The target is Protein Churchill.

Target sequence: MCVDCVKEEFPCRDTMCLEDGSYLLNFSRCARCQELGNLSIEDKYCSEDESGLELITYQHVCPNCGHIIASHEYSFTVEDGYMLYTMSCALCGEAEDQRSVLPYDDRQRSFF

Starting binder sequence: NEELVRIIKEIRAYIKEQRMNSKLSNLELDRYKNILYYLAEIAEAFGLEETAKRARLSAYRIVYKILRRQ

Predicted complex (target, then binder):
């Protein structure tokens, strides 16, 4: 994690940033090469455990010099009928989101 | 039924790759969501409860992505 590359470390957020770049305005500049602008996503990995928890990790990287700006991770699981998403990233911030599966679960819908 | 589990895993993996690495319209996402629900129903019909659960989880992930766009 590059402390000098971000305006605020791990800011609290109300919503998730999966990979859409919603919070890239928190990027100051690359402390290594001083470049401003878009970051690349590198070393993207997705795993799923036995319980069905999905964990996605990637690095925010300066495309000019390869400096790693921040590690980004988000997870998804379903617990007790709720979708649970979490995010942790020094650049994008920290957030979680909970939503009931009932409106979207066909097994719970009318069959008439 | 080992082959059905493998096939469903391959389809889930393909859809996951599309969700993560491609820019999809909400129409395309909705089609993938419906495919995953059908796979879950098929898996349940063959008694493959864990496979059905994972297919539904994959569909819920797509639902969340669509909701984020609204």
């Amino acid at each position: 994690m590059c402390v000098d590359c971000v305006k605020e470390e791990f800011p609290c957020r109300d919503t998730m940033c999966l990979e859409d770049g919603s919070y890239l305005l928190n990027f100051s500049r690359c402390a290594r090469c001083q470049e401003l602008g878009n970051l690349s996503i590198e070393d993207k990995y997705c795993s799923e455990d036995e319980s069905g928890l999905e964990l996605i990790t990637y690095q925010h990287v300066c495309p000019n010099c390869g400096h790693i700006i921040a590690s980004h991770e988000y997870s998804f699981t379903v617990e007790d009928g709720y979708m649970l998403y979490t995010m942790s990233c020094a650049l994008c911030g920290e957030a979680e989101d909970q939503r009931s599966v009932l409106p979207y679960d066909d097994r719970q819908r009318s069959f008439f | 039924n080992e082959e059905l589990v493998r096939i469903i895993k391959e389809i889930r993996a393909y859809i996951k790759e599309q969700r993560m690495n491609s820019k999809l319209s909400n129409l395309e996402l909705d089609r993938y969501k419906n495919i995953l629900y059908y796979l879950a129903e098929i898996a349940e019909a063959f008694g493959l409860e864990e496979t059905a659960k994972r297919a539904r989880l994959s569909a819920y992930r797509i639902v969340y992505k669509i909701l984020r766009r609204q």

All structures and binding changes described here were computed, not observed in an experiment.

## R61I and L67W

In the binder's third helix, R61 formed salt bridges with target E48 and E54, and L67 rested on target Y104. Carrying R61I and L67W, the binder was predicted to bind less well than the starting design. I61 still touched target E54 and F76 but could not pair with the acids, a likely cost, while W67 lay against target R99 instead.

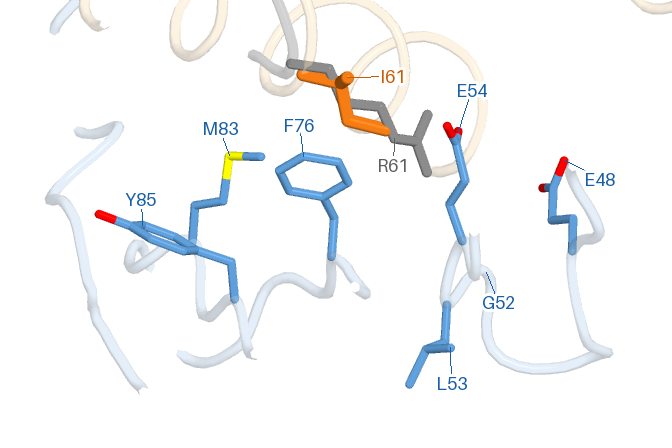
R61I near target E48, E54 and F76, with the old side chain gray, the new one orange and target residues blue. Only one of the repeated predictions is pictured each time, with dashes for its possible hydrogen bonds; a bond that most other predictions lack is treated as absent in the text.

## R61V and R68G

This variant replaced binder R61 and also R68, which lay against target M16 and hydrogen-bonded to its backbone. The modelled interface bound far worse. No reliable placement emerged, perhaps because two polar anchors had gone at once.

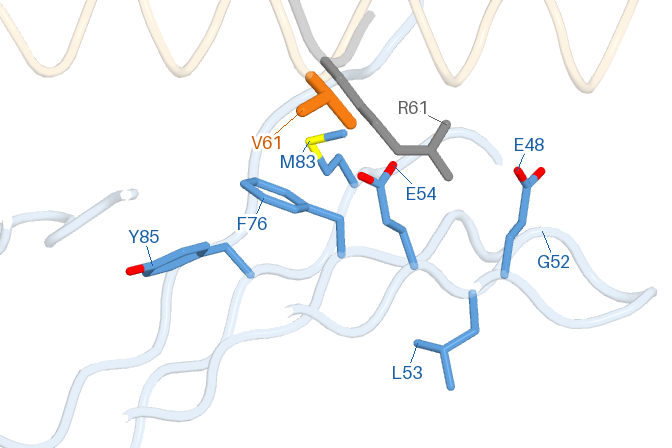
R61V near target E48, E54 and F76.

## A13S and Y64G

Binder A13 had no regular contact, whereas Y64 touched target L18 and Y85 and hydrogen-bonded to D97. The variant's predicted affinity was roughly maintained, and the starting design remained the running best. G64 only grazed target Y85, which binder R68 now touched. The tyrosine apparently contributed little overall.

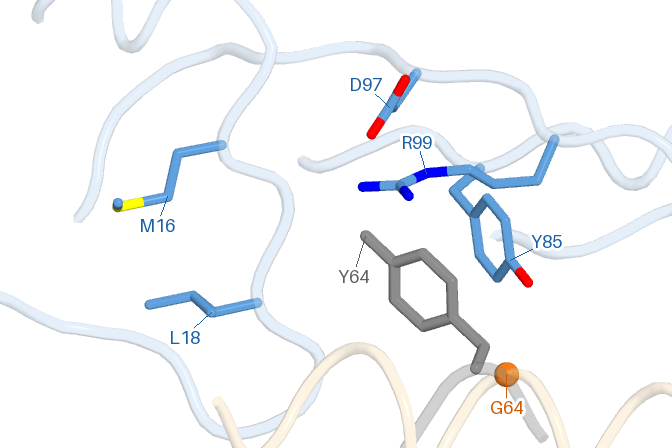
Y64G near target L18, Y85 and D97.

## R56I and R68V

Binder R56 lay against the like-charged target R107, and R68 held target M16. With R56I and R68V, predicted binding was severely impaired. The complex could not be modelled with confidence. Both new residues are beta-branched, which suits helices poorly, and valine cannot make arginine's side-chain hydrogen bonds; either factor may have mattered.

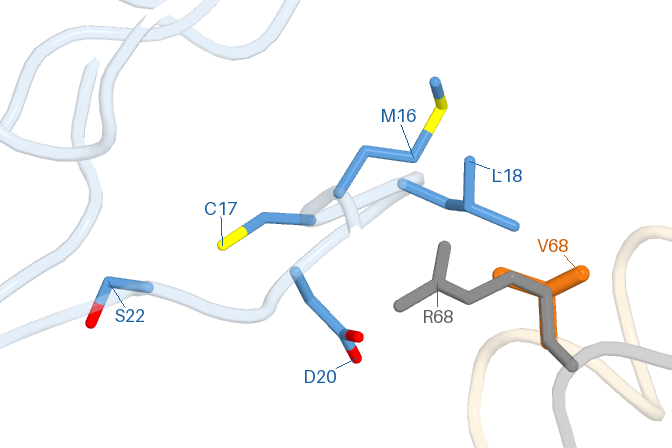
R68V near target M16, C17 and L18.

## F46Y and R56K

Binder F46, in the second helix, made no lasting contact, while R56 adjoined target R107. The modelled interface bound much as before, and neither edit was kept. Neither Y46 nor K56 held the target, suggesting that the contact with R107 was dispensable.

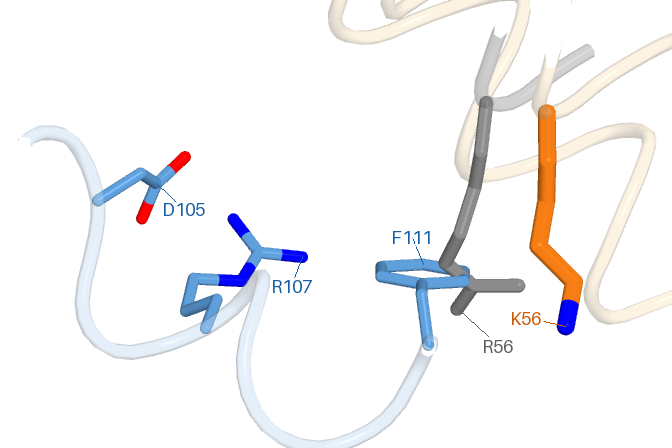
R56K near target D105 and R107.

## Y60K and R61E

Binder Y60 covered target F76, V78, M83 and V101 and hydrogen-bonded to D105, while R61 paired with target E48 and E54. The variant's predicted affinity fell sharply. Its position on the target was uncertain. Placing one charge on a hydrophobic patch and a glutamate beside two acids were both plausible causes.

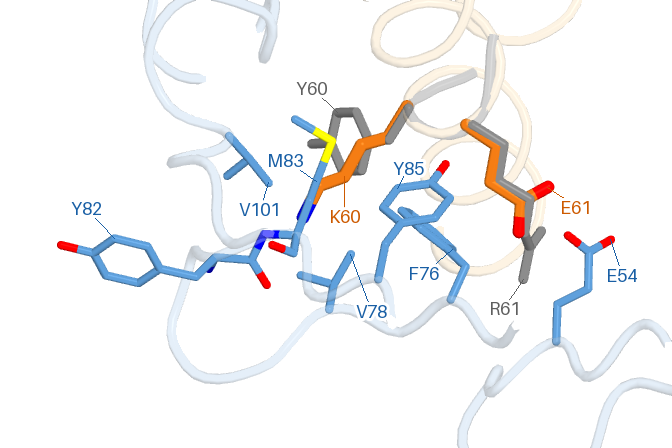
Y60K and R61E near target E54, F76, V78 and M83, with the variant laid onto the earlier design's pose.

## R61K and L67I

These edits replaced the binder arginine bridging target E48 and E54 and the leucine touching target Y104. Predicted binding was essentially unchanged, so the running best stood. K61 kept both salt bridges, though not the hydrogen bond to the backbone of target G52, and I67 touched target R99 and Y104. Positive charge seemed to be the main requirement at 61.

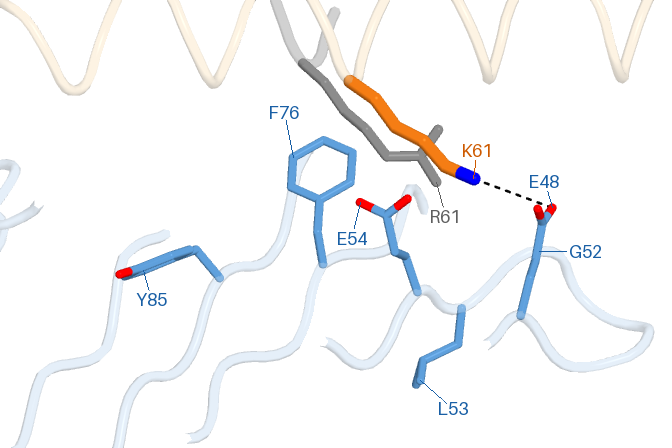
R61K near target E48, G52 and E54.

## Y38M and Y64M

Binder Y38, in the second helix, had no consistent contact, and Y64 sat against target L18, Y85 and D97. The modelled interface bound far better, and this variant became the running best. M38 had no consistent contact either, but M64 reached target F76, M83, Y85, D97 and R99. Binder R68 gained a hydrogen bond to the backbone of target R13. Flexible methionine probably filled this partly hydrophobic site better than tyrosine or glycine, although its effect was not separated from that of Y38M.

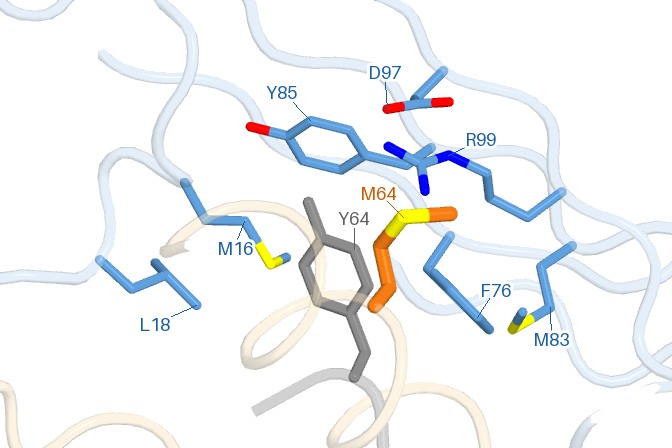
Y64M near target F76, M83, Y85, D97 and R99.

## S22D and L57W

Binder S22, in a loop, touched target E19 and hydrogen-bonded to D20; L57, in the third helix, met target G52 and V78. The variant's predicted affinity dropped steeply. D22 put a negative charge beside target D20, W57 extended to target S51, and binder Y60 lost its hydrogen bond to target D105. Repulsion and crowding may both have contributed.

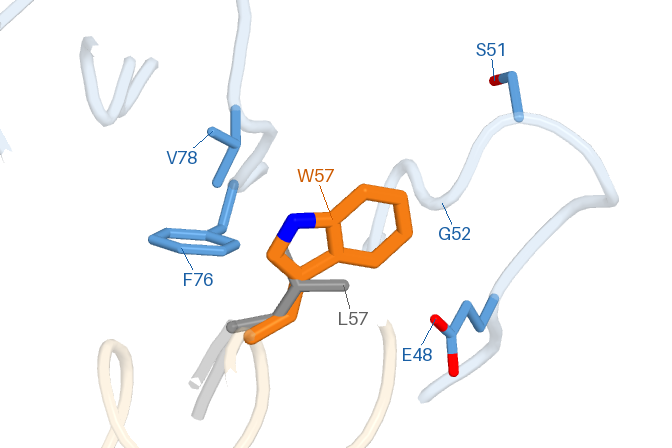
L57W near target S51, G52 and V78.

## E50S and R56V

Binder E50 only brushed the target's own E50, and binder R56 lay against target R107. Carrying E50S and R56V, the binder was predicted to be greatly impaired. No dependable complex was obtained. Since lysine had been tolerated at 56, lost contacts hardly explained this; the edits may instead have weakened the third helix.

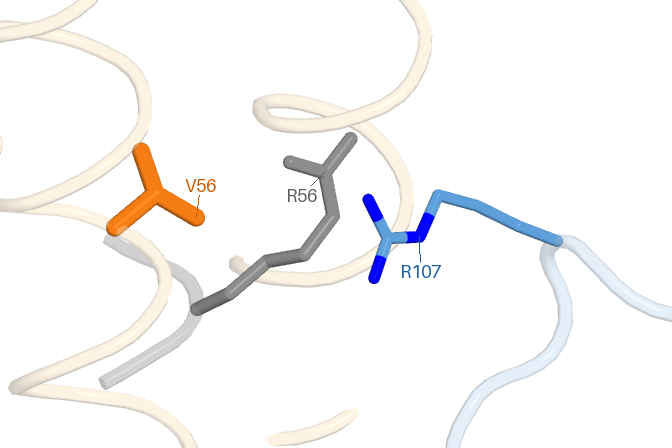
R56V near target R107, with the variant laid onto the earlier design's pose.

## S22A and L57Y

Binder S22 hydrogen-bonded to target D20, and L57 fitted against target G52 and V78. The modelled interface bound much worse. A22 lost contact, Y57 kept leucine's partners, and binder Y60 again lost its bond to target D105. With no added charge to blame, an oversized ring at 57 was a plausible shared cause, though the serine's bond had also gone both times.

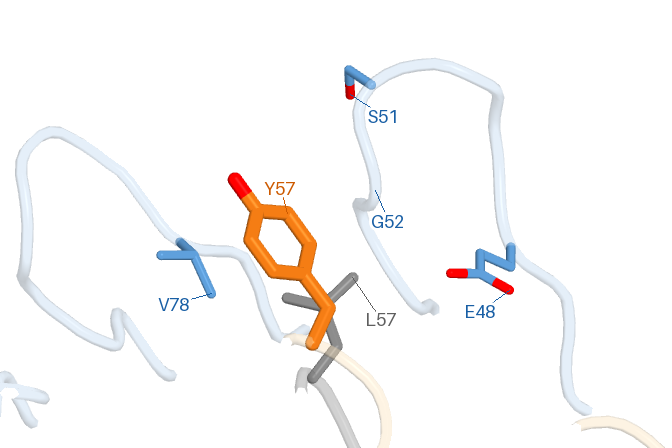
L57Y near target G52 and V78.

## K65G and R68K

In the running best, binder K65 touched target M16. Binder R68 hydrogen-bonded to the backbone of target R13 and D14 and formed a salt bridge with D97. Predicted affinity decreased greatly, and the binder's placement became unreliable. Lysine may have been unable to reproduce arginine's spread of hydrogen bonds, or glycine may have loosened the helix.

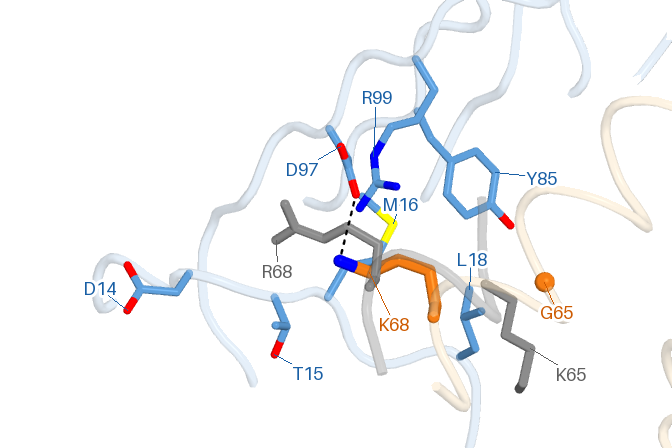
R68K and K65G near target D14, M16, Y85 and D97.

## Y60K and V63S

Binder Y60 lay on target F76, M83 and V101 and hydrogen-bonded to D105, while V63 touched target M83 and Y104. With both edits, predicted binding was far weaker. K60 retained the nonpolar neighbours but not the hydrogen bond, and S63 lost contact. Binder Y37 also lost its bond to the backbone of target Y104. This patch appeared to need hydrophobic cover.

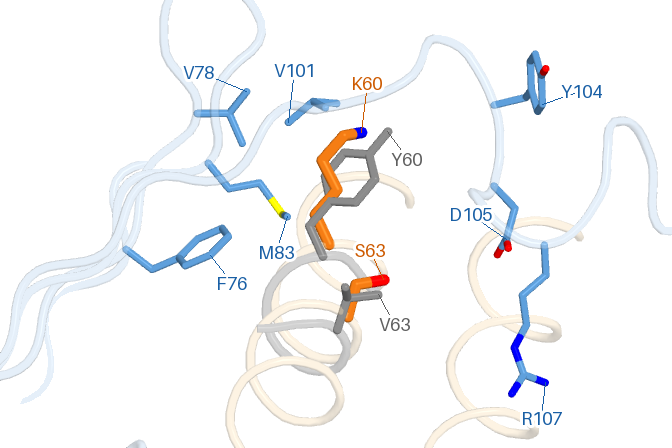
Y60K and V63S near target F76, M83, V101, Y104 and D105.

## K9E and R54F

Binder K9, in the first helix, had no stable contact. Binder R54 formed a salt bridge with target E48 and hydrogen-bonded to the backbone of D49 and E50. The modelled interface bound better, making this the new running best. E9 stayed clear of the target, F54 lay against target E48, E50 and G52, and binder R56 gained a salt bridge with target D106. A flat ring may have suited this loop better than exposed polar bonds, but K9E could share the credit.

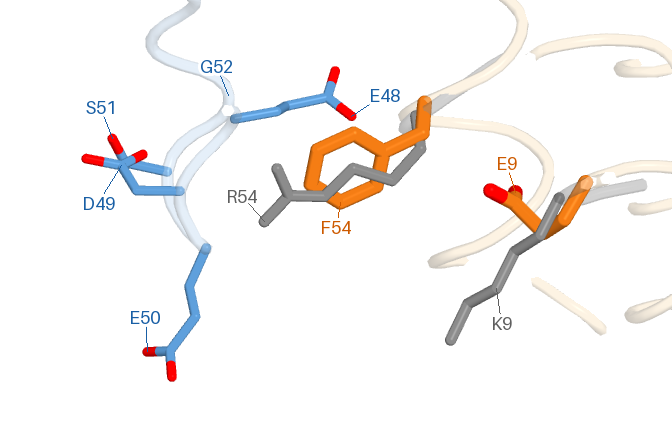
R54F and K9E, with target E48, D49, E50 and G52 shown.

## S22D and L57W on the updated binder

Binder S22 now touched target D20, and L57 touched target V78. The variant's predicted affinity again decreased sharply. D22 neared the like-charged target E19, W57 met target G52 and V78, and the binder shifted, losing Y37's hold on target Y104 and D106. This was consistent with too little room for a large ring at 57.

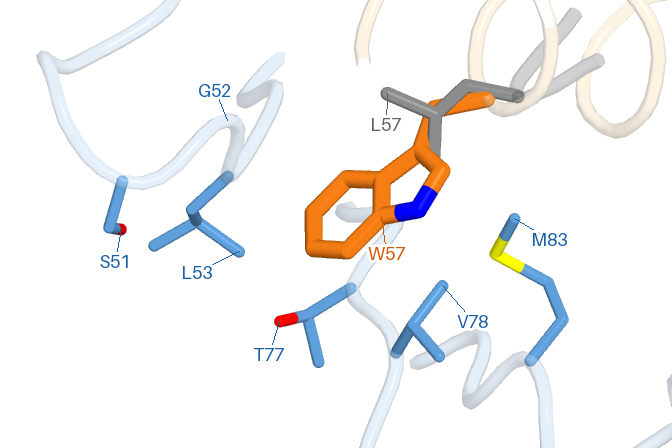
L57W near target G52 and V78.

## S22D and L67V

Binder S22 adjoined target D20, and L67 lay on target R99 and Y104. Carrying S22D and L67V, the binder was predicted to bind less well. V67 kept both partners, but D22 faced the acidic target D20, and binder R56 lost its salt bridge with target D106. Repulsion was a likely cause. The loss was smaller than when S22D accompanied L57W, suggesting that tryptophan had added a penalty of its own.

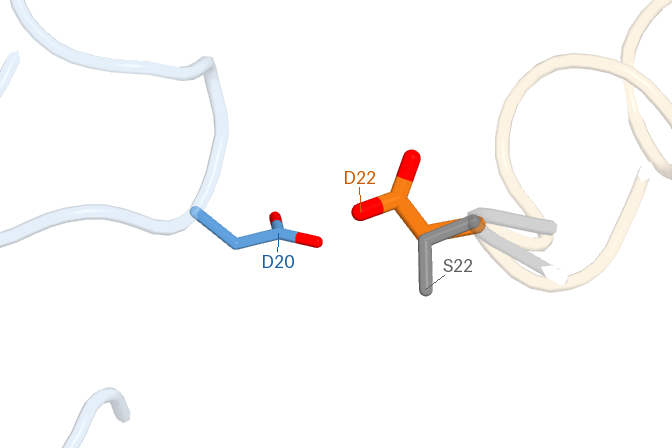
S22D near target D20, with the old binder laid onto the new pose.

## The resulting design

The best design carried K9E, Y38M, R54F and Y64M. Its interface was modelled with confidence, and its predicted binding was far better than the starting design's.

Final binder sequence: NEELVRIIEEIRAYIKEQRMNSKLSNLELDRYKNILYMLAEIAEAFGLEETAKFARLSAYRIVMKILRRQ

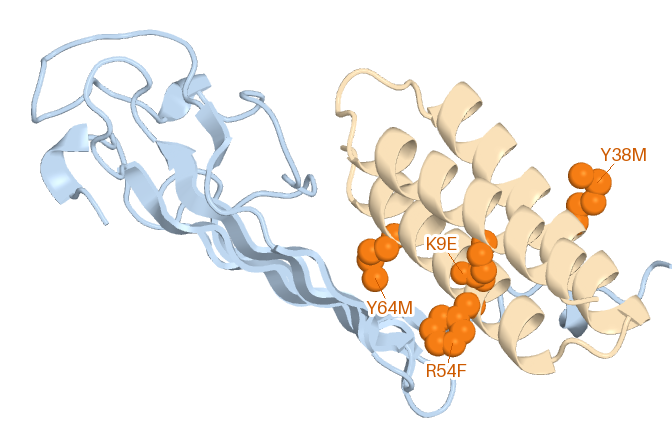
The whole final complex, with the target pale blue, the binder pale orange and the side chains that differ from the start as orange spheres.

## What this target wants

Because edits came in pairs, preferences at single positions remain inferences. The predictions favor an interface carried by the binder's third helix, with a nonpolar centre: Y60 over target F76, M83 and V101, V63 against target Y104, and a flexible methionine at 64 reaching target F76 and Y85. They favor leucine at 57, beside target V78, and phenylalanine at 54, along the target's E48 to G52 stretch.

Around that centre, they favor arginine or lysine at binder 61 for target E48 and E54, and arginine at 68 for target D97 and the backbone of R13 and D14. Binder 56 tolerated lysine, 67 tolerated isoleucine, and serine suited 22.

The predictions argue against large aromatics at binder 57, lysine at 60, loss of positive charge at 61, isoleucine or valine at 56, replacing R68, and an acid at 22 facing target E19 and D20.